The binder covers a mostly helical surface of a DUF2605 domain-containing protein from Cyanophyceae, where leucines, valines and aromatic rings lie among polar and charged side chains. The structures and binding effects described here all come from computation, and none has been measured.

The target's sequence is: MNHQADHTELLRTILKPLLEDFLYWFGRAKSLLENHDMPTLDTAEQADLLARIIGAHQEVMAAKTLFASLGEQVAVDLSVVNQWHQLVAECWTVSIAYHRSQDSTL

The starting binder, a 93-residue minibinder, is: MLKEELKELIEEIRRIERLFDDLLDGDEIETYERGEPIERIREYVKEGRKKIEEEFEKGDISPKLVIAAEYVLLSLAFAYQMIELAREEKKKK

Structure prediction before any mutation:
């Protein structure tokens, strides 16, 4: 009993950098897809990925804002975090191919 | 039981941390992302696990502590997935 406040703070300590990392990854991916054509995607695929990144980025910003503003019980559903992870993995795969194509320039 | 569940989560986190440390290849990660996202996860996973273990050893068990351990495990599993993807991309060359 009476450890819930301490465990809430521990949960925040873990969740805060996790949310910050999603903002970092999605922000980079958004910038990349807005400014360059990805060699592994057609126009429709890239627009779809960008739209999903923008949506996820907004979700993470909202979660972080609520978490920072209220200092209350804020827990992101684990299934949502996993969905964000899978989107990051998609972005990373596309990013690798893009950067590899840039290295082959004359 | 929360205590048994938490113990199993802590053990799995430690096991994957060891696998993570063995698989980390700074050269491959640094080529694509400089390893920064993976290193960030490694740092807060390690700190989170330590704090969770401290509470577990004191007998302070709660649903929030179990949820915290689940976040740590999920983050660690993701970092491991990213390393595997980096290795597979290297093999395609």
């Amino acid at each position: 009993m009476n450890h819930q406040a301490d465990h809430t703070e521990l949960l925040r300590t873990i969740l805060k950098p996790l949310l910050e990392d999603f903002l970092y990854w999605f922000g980079r991916a958004k910038s990349l897809l807005e400014n360059h054509d990805m060699p592994t995607l057609d126009t429709a695929e890239q627009a779809d990925l960008l739209a999903r990144i923008i949506g996820a980025h907004q979700e993470v910003m909202a979660a972080k804002t609520l978490f920072a503003s209220l200092g209350e019980q804020v827990a992101v559903d684990l299934s949502v975090v996993n969905q964000w992870h899978q989107l990051v993995a998609e972005c990373w795969t596309v990013s690798i191919a893009y950067h590899r194509s840039q290295d082959s320039t004359l | 039981m929360l205590k048994e569940e938490l113990k199993e989560l802590i053990e799995e986190i430690r096991r994957i941390e060891r696998l993570f440390d063995d698989l980390l290849d700074g050269d491959e990660i640094e080529t694509y992302e400089r390893g920064e996202p993976i290193e960030r996860i490694r740092e807060y996973v390690k700190e989170g696990r330590k704090k969770i273990e401290e509470e577990f050893e004191k007998g302070d068990i709660s649903p929030k502590l179990v949820i915290a351990a689940e976040y740590v495990l999920l983050s660690l599993a993701f970092a491991y997935q990213m390393i595997e993807l980096a290795r597979e991309e290297k093999k395609k060359k």

The binder's third and fourth helices supply most of the contacts. Each variant is built on, and compared with, the incumbent, meaning the best design so far. Mutations are always in the binder, and the residues they touch are always the target's.

The walk begins with A68V, in the fourth helix, where alanine touches only target L11. The prediction reads: probably a better binder. Valine reaches L10 and I14 as well as L11, and binder K64 gains contacts with target H7 and L11. The two extra methyl groups likely fill nonpolar space that alanine leaves empty. This variant becomes the incumbent.

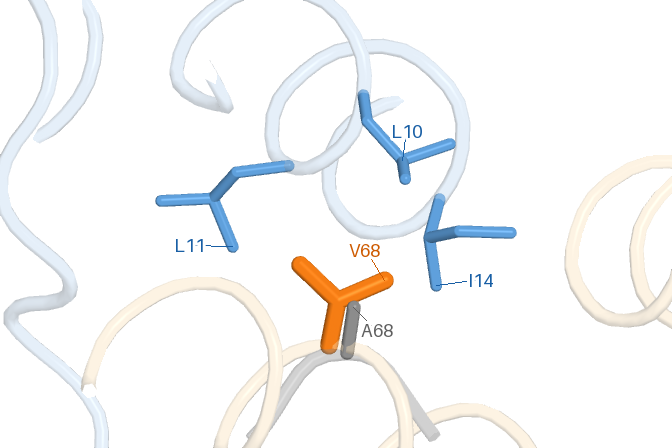
A68V beside target L10, L11 and I14, with the old side chain gray, the new one orange and target residues blue. Here and below, any dashes link polar atoms that lie close in one sampled model; the discussion ignores those that don't recur across predictions.

Y44E/Y71R replaces two tyrosines. Y44 lies against target P17 and hydrogen-bonds to D21, while Y71 sits among L11, L15, L18 and L78 and hydrogen-bonds to the backbone of V76. The predicted outcome for engagement of the target is a large loss. The variant cannot be placed reliably, so its contacts are unknown. Glutamate near an aspartate and arginine among leucines are both plausible causes.

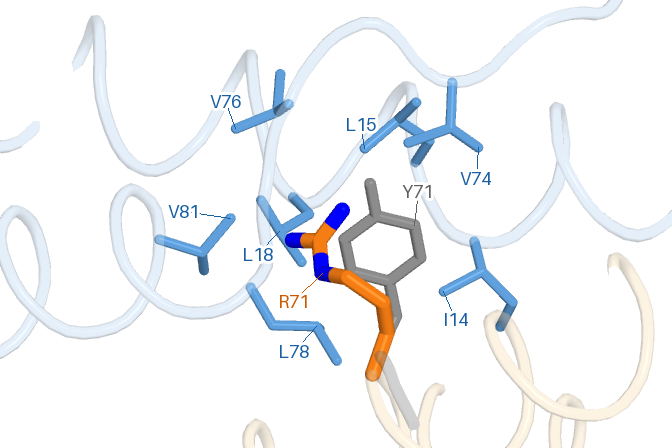
Y71R, with the variant laid onto the earlier design's pose, near target L15, L18, V76 and L78.

In D60R/I67H, loop residue D60 starts with a backbone hydrogen bond to target H7, and I67 has no consistent partner. With these mutations, the modelled interaction is essentially undisturbed. Arginine keeps the backbone bond and reaches H3, and histidine meets V74, while binder P37 loses target Y24. Extra contacts need not add up to a benefit.

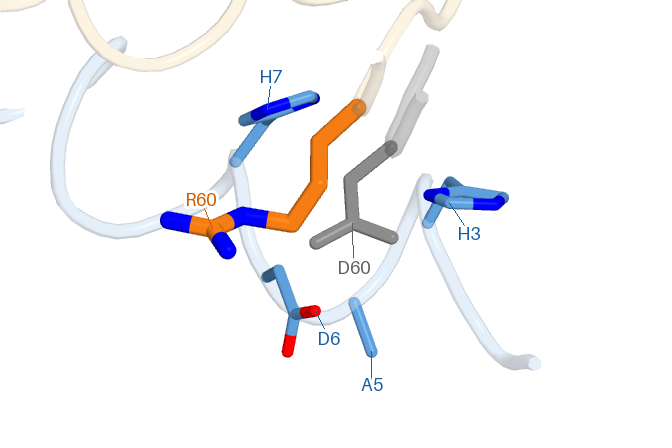
D60R near target H3, D6 and H7.

S62N alters a loop serine that hydrogen-bonds to target H7. Here the computed call is that binding is down. Asparagine keeps that bond, and binder E47 and K51 pick up target T13, but binder E55 loses H7 and binder K64 loses its hydrogen bond to T8. The longer side chain may displace its neighbors from this polar network.

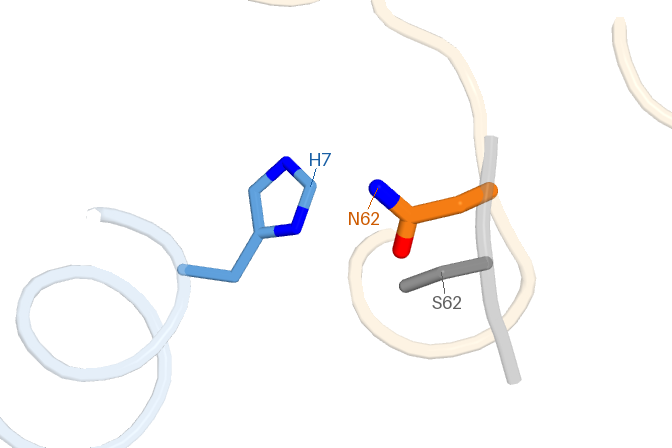
S62N beside target H7.

M82I/L85M changes two residues that rest on target W92, with M82 also touching A89. Per the model, the pair probably leaves recognition of the target intact. Isoleucine keeps only A89, while the new methionine covers both A89 and W92. The two positions seem able to share this nonpolar patch.

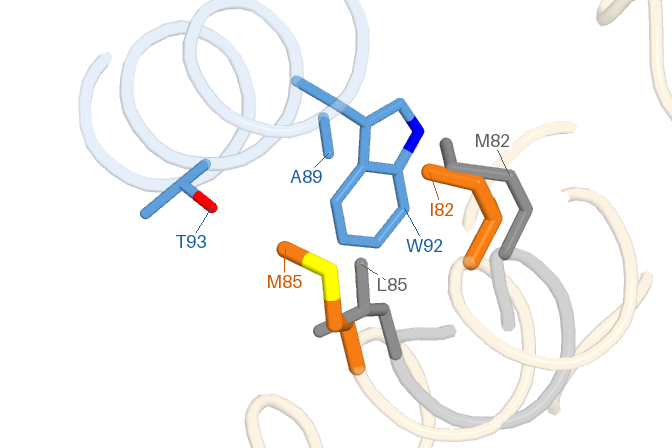
M82I and L85M near target A89, W92 and T93.

D60R/E89D pairs the loop mutation near target H7 with shortening of a glutamate that touches I96 and forms a salt bridge with R100. Introducing both is expected to leave binding much as it is. Arginine now forms a salt bridge with D6, and aspartate retains I96 and R100. Meanwhile binder V68 loses target I14 and binder Y71 loses L18, which may offset the new charge pair.

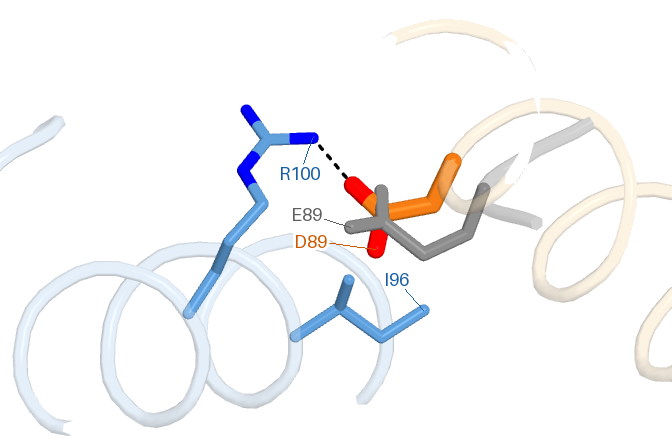
E89D beside target I96 and R100.

T31G/K64I removes a threonine that touches target W92, and a lysine that lies along H7 and L11 and hydrogen-bonds to T8. The forecast reads: probably a neutral change. Glycine gives up W92, while isoleucine touches Q4, H7 and L11 but cannot make the side-chain hydrogen bond. Neither lost interaction appears essential in this combination.

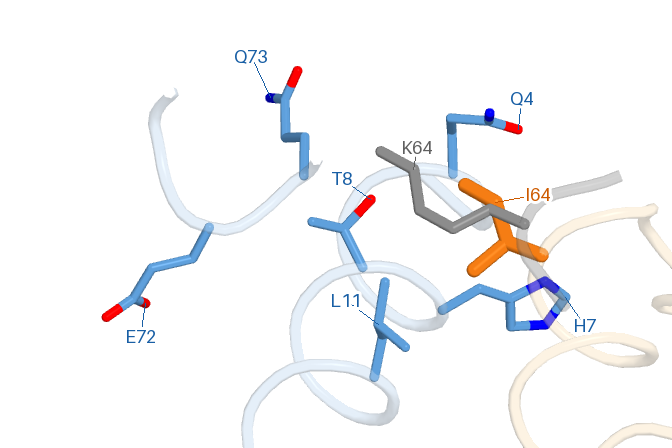
K64I among target Q4, H7, T8 and L11.

M82F puts a ring in place of the methionine spanning target A89 and W92. The modelled outcome for engagement is a loss. Phenylalanine holds W92 but misses A89, and binder L74 loses target N82. Since isoleucine is tolerated here alongside L85M, the trouble may be the ring's bulk and rigidity.

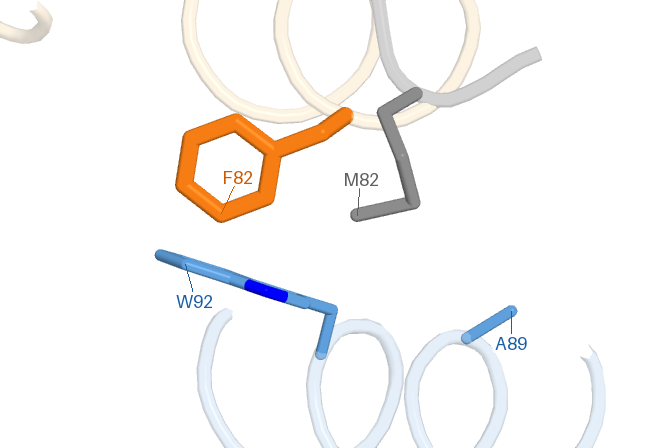
M82F near target A89 and W92.

Y44R/D60R replaces the tyrosine that touches target P17 and hydrogen-bonds to D21, along with the aspartate whose backbone bonds to H7. Due to these mutations, the predicted interaction is reinforced. R44 lays its carbon chain along I14 and P17 and forms a salt bridge with D21, while R60 touches H3, pairs with D6 and keeps its backbone bond. Positive charges facing two target aspartates are a likely explanation. The earlier neutral variants containing D60R point toward Y44R, but neither mutation is tested alone. Both join A68V in the new incumbent.

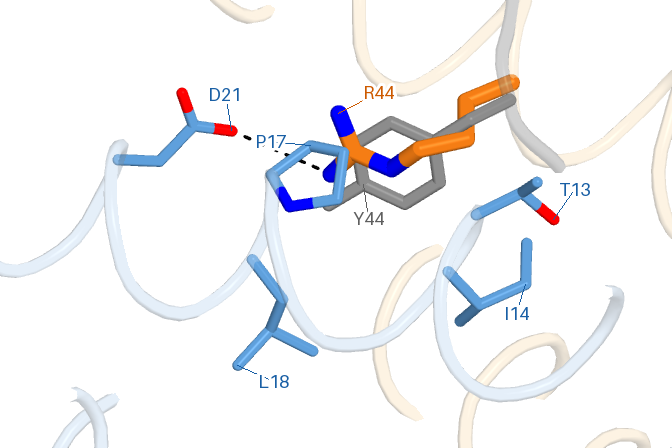
Y44R near target I14, P17, L18 and D21.

E70F swaps a glutamate that leans on target L78 for an aromatic residue. The call from the model is that binding is flat. Phenylalanine still meets L78, and binder L74 gains that leucine but loses target H85. A more hydrophobic side chain apparently finds little extra to bury here.

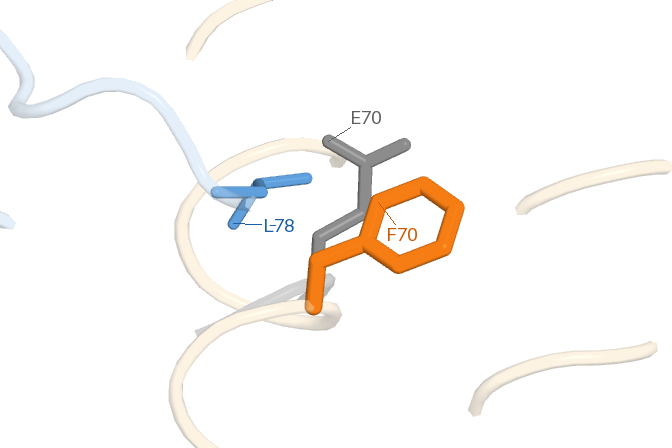
E70F beside target L78.

L74Q makes a polar residue of a leucine that contacts target V81 and H85. By the model's account, this probably leaves recognition unchanged. Glutamine keeps both partners, adds N82 and hydrogen-bonds to the backbone of L78. Satisfying its amide in this way may repay the cost of lost hydrophobicity.

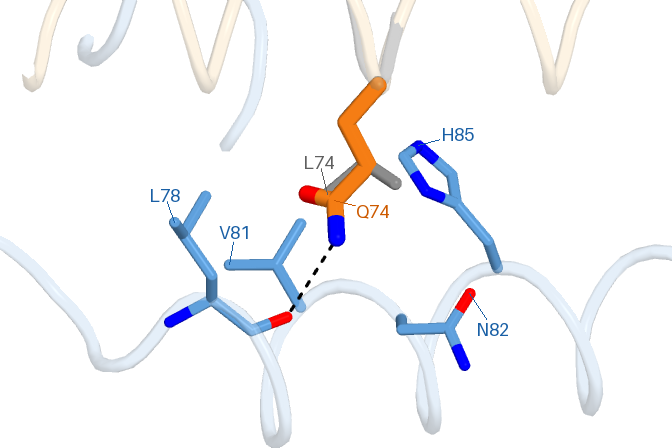
L74Q among target L78, V81, N82 and H85.

E70Q removes the charge from the glutamate beside target L78. Introducing it is predicted to leave binding intact. Glutamine makes the same contact. With acidic, amide and aromatic side chains faring alike, position 70 seems fairly indifferent to chemistry.

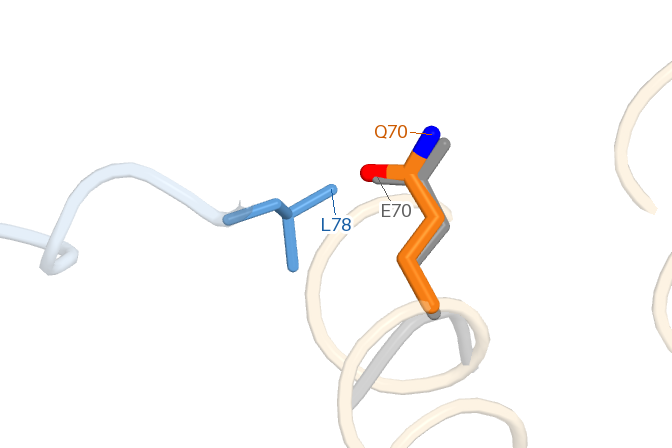
E70Q beside target L78.

R44L/F78H replaces the arginine that spans target I14, P17 and D21, and the phenylalanine that sits against W25, H85 and V88. The prediction reads: probably a worse binder. Leucine touches I14, P17 and L18 but cannot form the salt bridge. Histidine keeps H85 and V88 and adds A89, yet loses W25, as does binder I41. Either the missing charge pair or the uncovered tryptophan could be responsible.

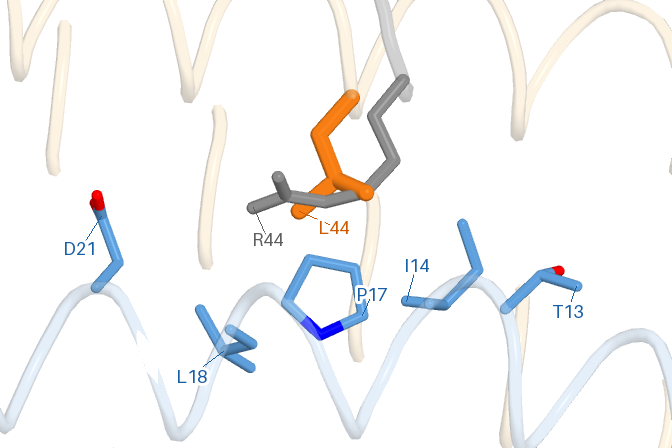
R44L near target I14, P17, L18 and D21.

K93Q alters the binder's last residue, which lies against target R100. The computed outcome for engagement is no real change. Glutamine only grazes the arginine. A flexible chain end, here pairing two positive residues, probably contributes little to begin with.

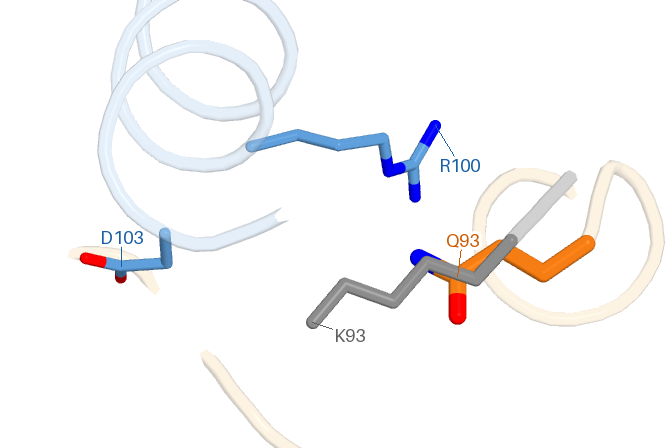
K93Q near target R100 and D103.

I38V/I41F acts on the third helix, where I38 just brushes target W25 and W92, and I41 rests on W25. Due to this pair, the modelled interaction is undermined. Neither new residue holds a lasting contact, binder P37 loses target Y24 and W25, and binder R44 loses I14. The larger ring may fit poorly and shift the helix, although the smaller valine could also contribute.

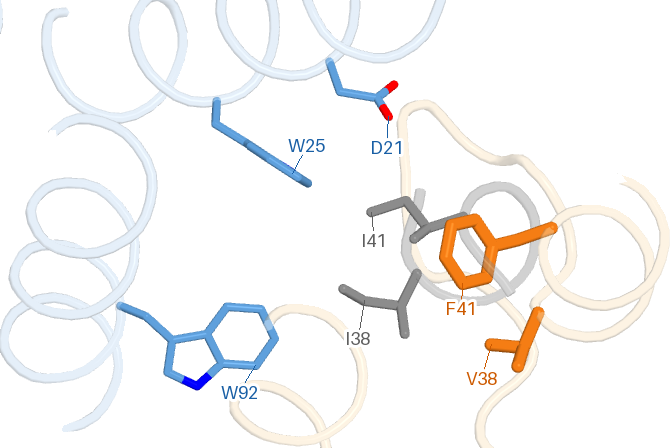
I41F and I38V near target D21, W25 and W92.

Y71V/F78N shrinks two aromatic residues. Y71 contacts target L11, L15, A75 and L78 and bonds to the V76 backbone, while F78 contacts W25, H85 and V88. The computed call is that binding is sharply down. Valine touches only I14 and asparagine only H85. Binder M82 picks up target W25 and V88, evidently without making up the difference. Stripping out both rings likely leaves much of the nonpolar surface poorly covered, though their separate shares are unknown.

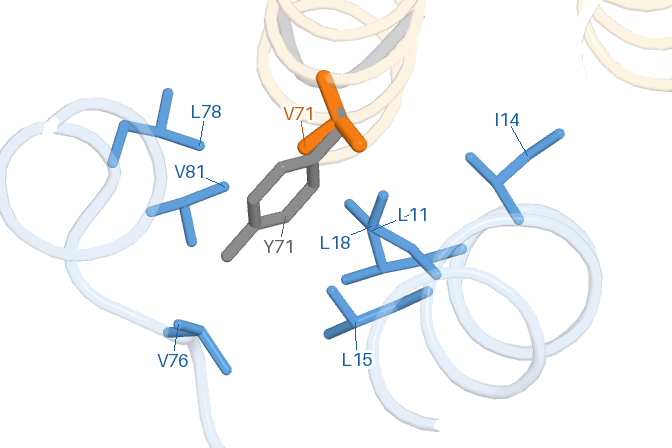
Y71V among target L11, I14, L15, V76 and L78.

S62T adds a methyl group to the serine that hydrogen-bonds to target H7. Per the model, it probably leaves recognition intact. Threonine keeps the bond and nestles against the histidine. Unlike asparagine, it retains a hydroxyl close to the backbone, which may be why the surrounding polar contacts survive.

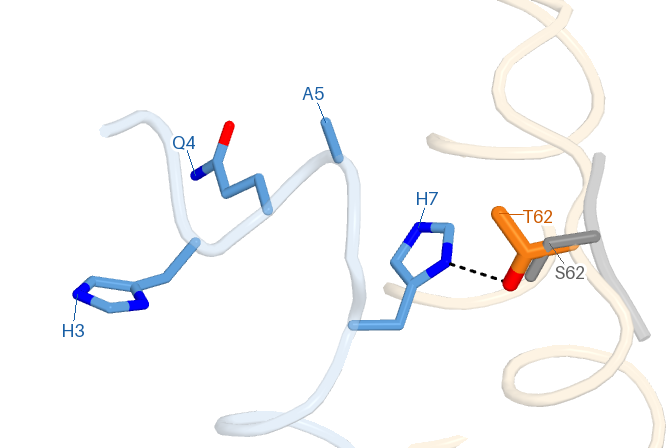
S62T near target H3, Q4 and H7.

R44W/E89D changes two salt-bridging residues: R44, which pairs with target D21 and touches I14 and P17, and E89, which pairs with R100 and touches I96. Introducing them is expected to lower binding. Tryptophan contacts I14 and L18 but loses P17 and D21, while aspartate keeps R100 and loses I96. Binder R60 also loses its backbone bond to target H7. Because E89D is tolerated alongside D60R, the loss of arginine at 44 is the likelier cause.

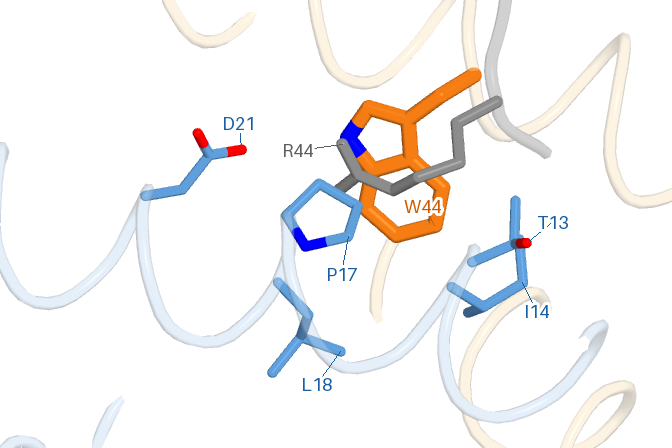
R44W near target I14, P17, L18 and D21.

E33P places proline in a loop where, in the incumbent, glutamate has no regular partner on the target. The forecast reads: probably a neutral change. Proline makes only glancing contact with W92, suggesting that this position at the rim accepts a stiffer backbone without gaining from it.

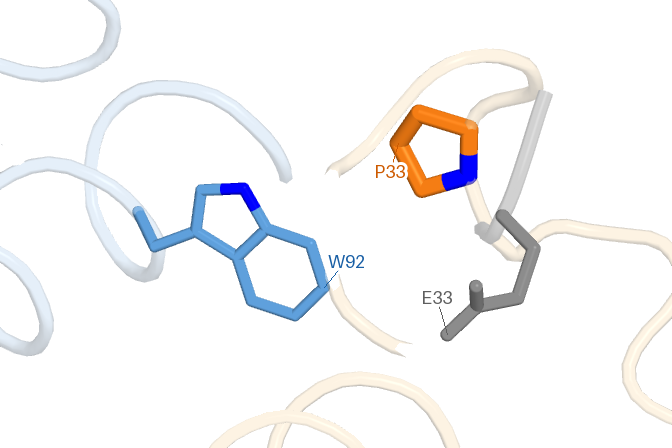
E33P near target W92, with the old binder laid onto the new pose.

The best design overall is therefore Y44R/D60R/A68V, which is predicted to bind far better than the starting design and has a confidently modelled interface. Its sequence is: MLKEELKELIEEIRRIERLFDDLLDGDEIETYERGEPIERIRERVKEGRKKIEEEFEKGRISPKLVIVAEYVLLSLAFAYQMIELAREEKKKK

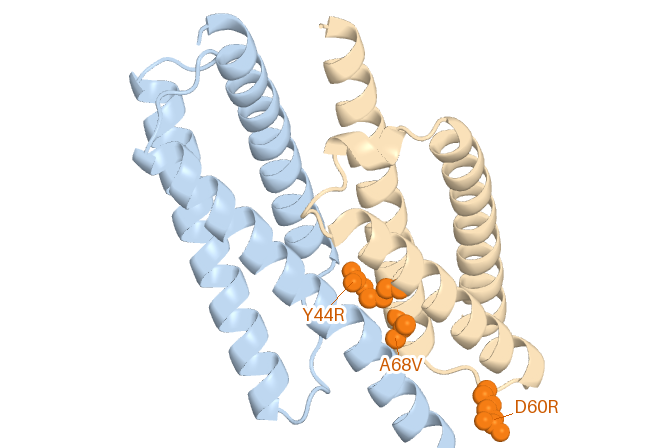
The whole final complex, with the target pale blue, the binder pale orange and side chains that differ from the start shown as orange spheres.

The predictions favor a binder that covers this target's nonpolar patches closely and answers the charges beside them. At binder position 68, valine suits the L10, L11 and I14 patch better than alanine, the only gain traced to a single mutation. Tyrosine at 71 covers target L11, L15 and L78 and bonds to the V76 backbone, while phenylalanine at 78 and isoleucine at 41 cover W25. Every variant replacing one of these three fares worse, though always with a second mutation present. Binder position 82 favors a non-aromatic hydrophobic side chain near target A89 and W92.

Among the polar contacts, the predictions favor arginine at binder position 44 facing target D21, accompanied by arginine at 60 facing D6, and a small hydroxyl at 62 for H7. An acid at 89 preserves the pairing with target R100. Binder positions 33, 70, 74 and 93 tolerate the substitutions tried. The changes to avoid, on these predictions, are asparagine at 62, phenylalanine at 82, and combinations that make 44 acidic or purely hydrophobic, enlarge 41, or give up the rings at 71 and 78.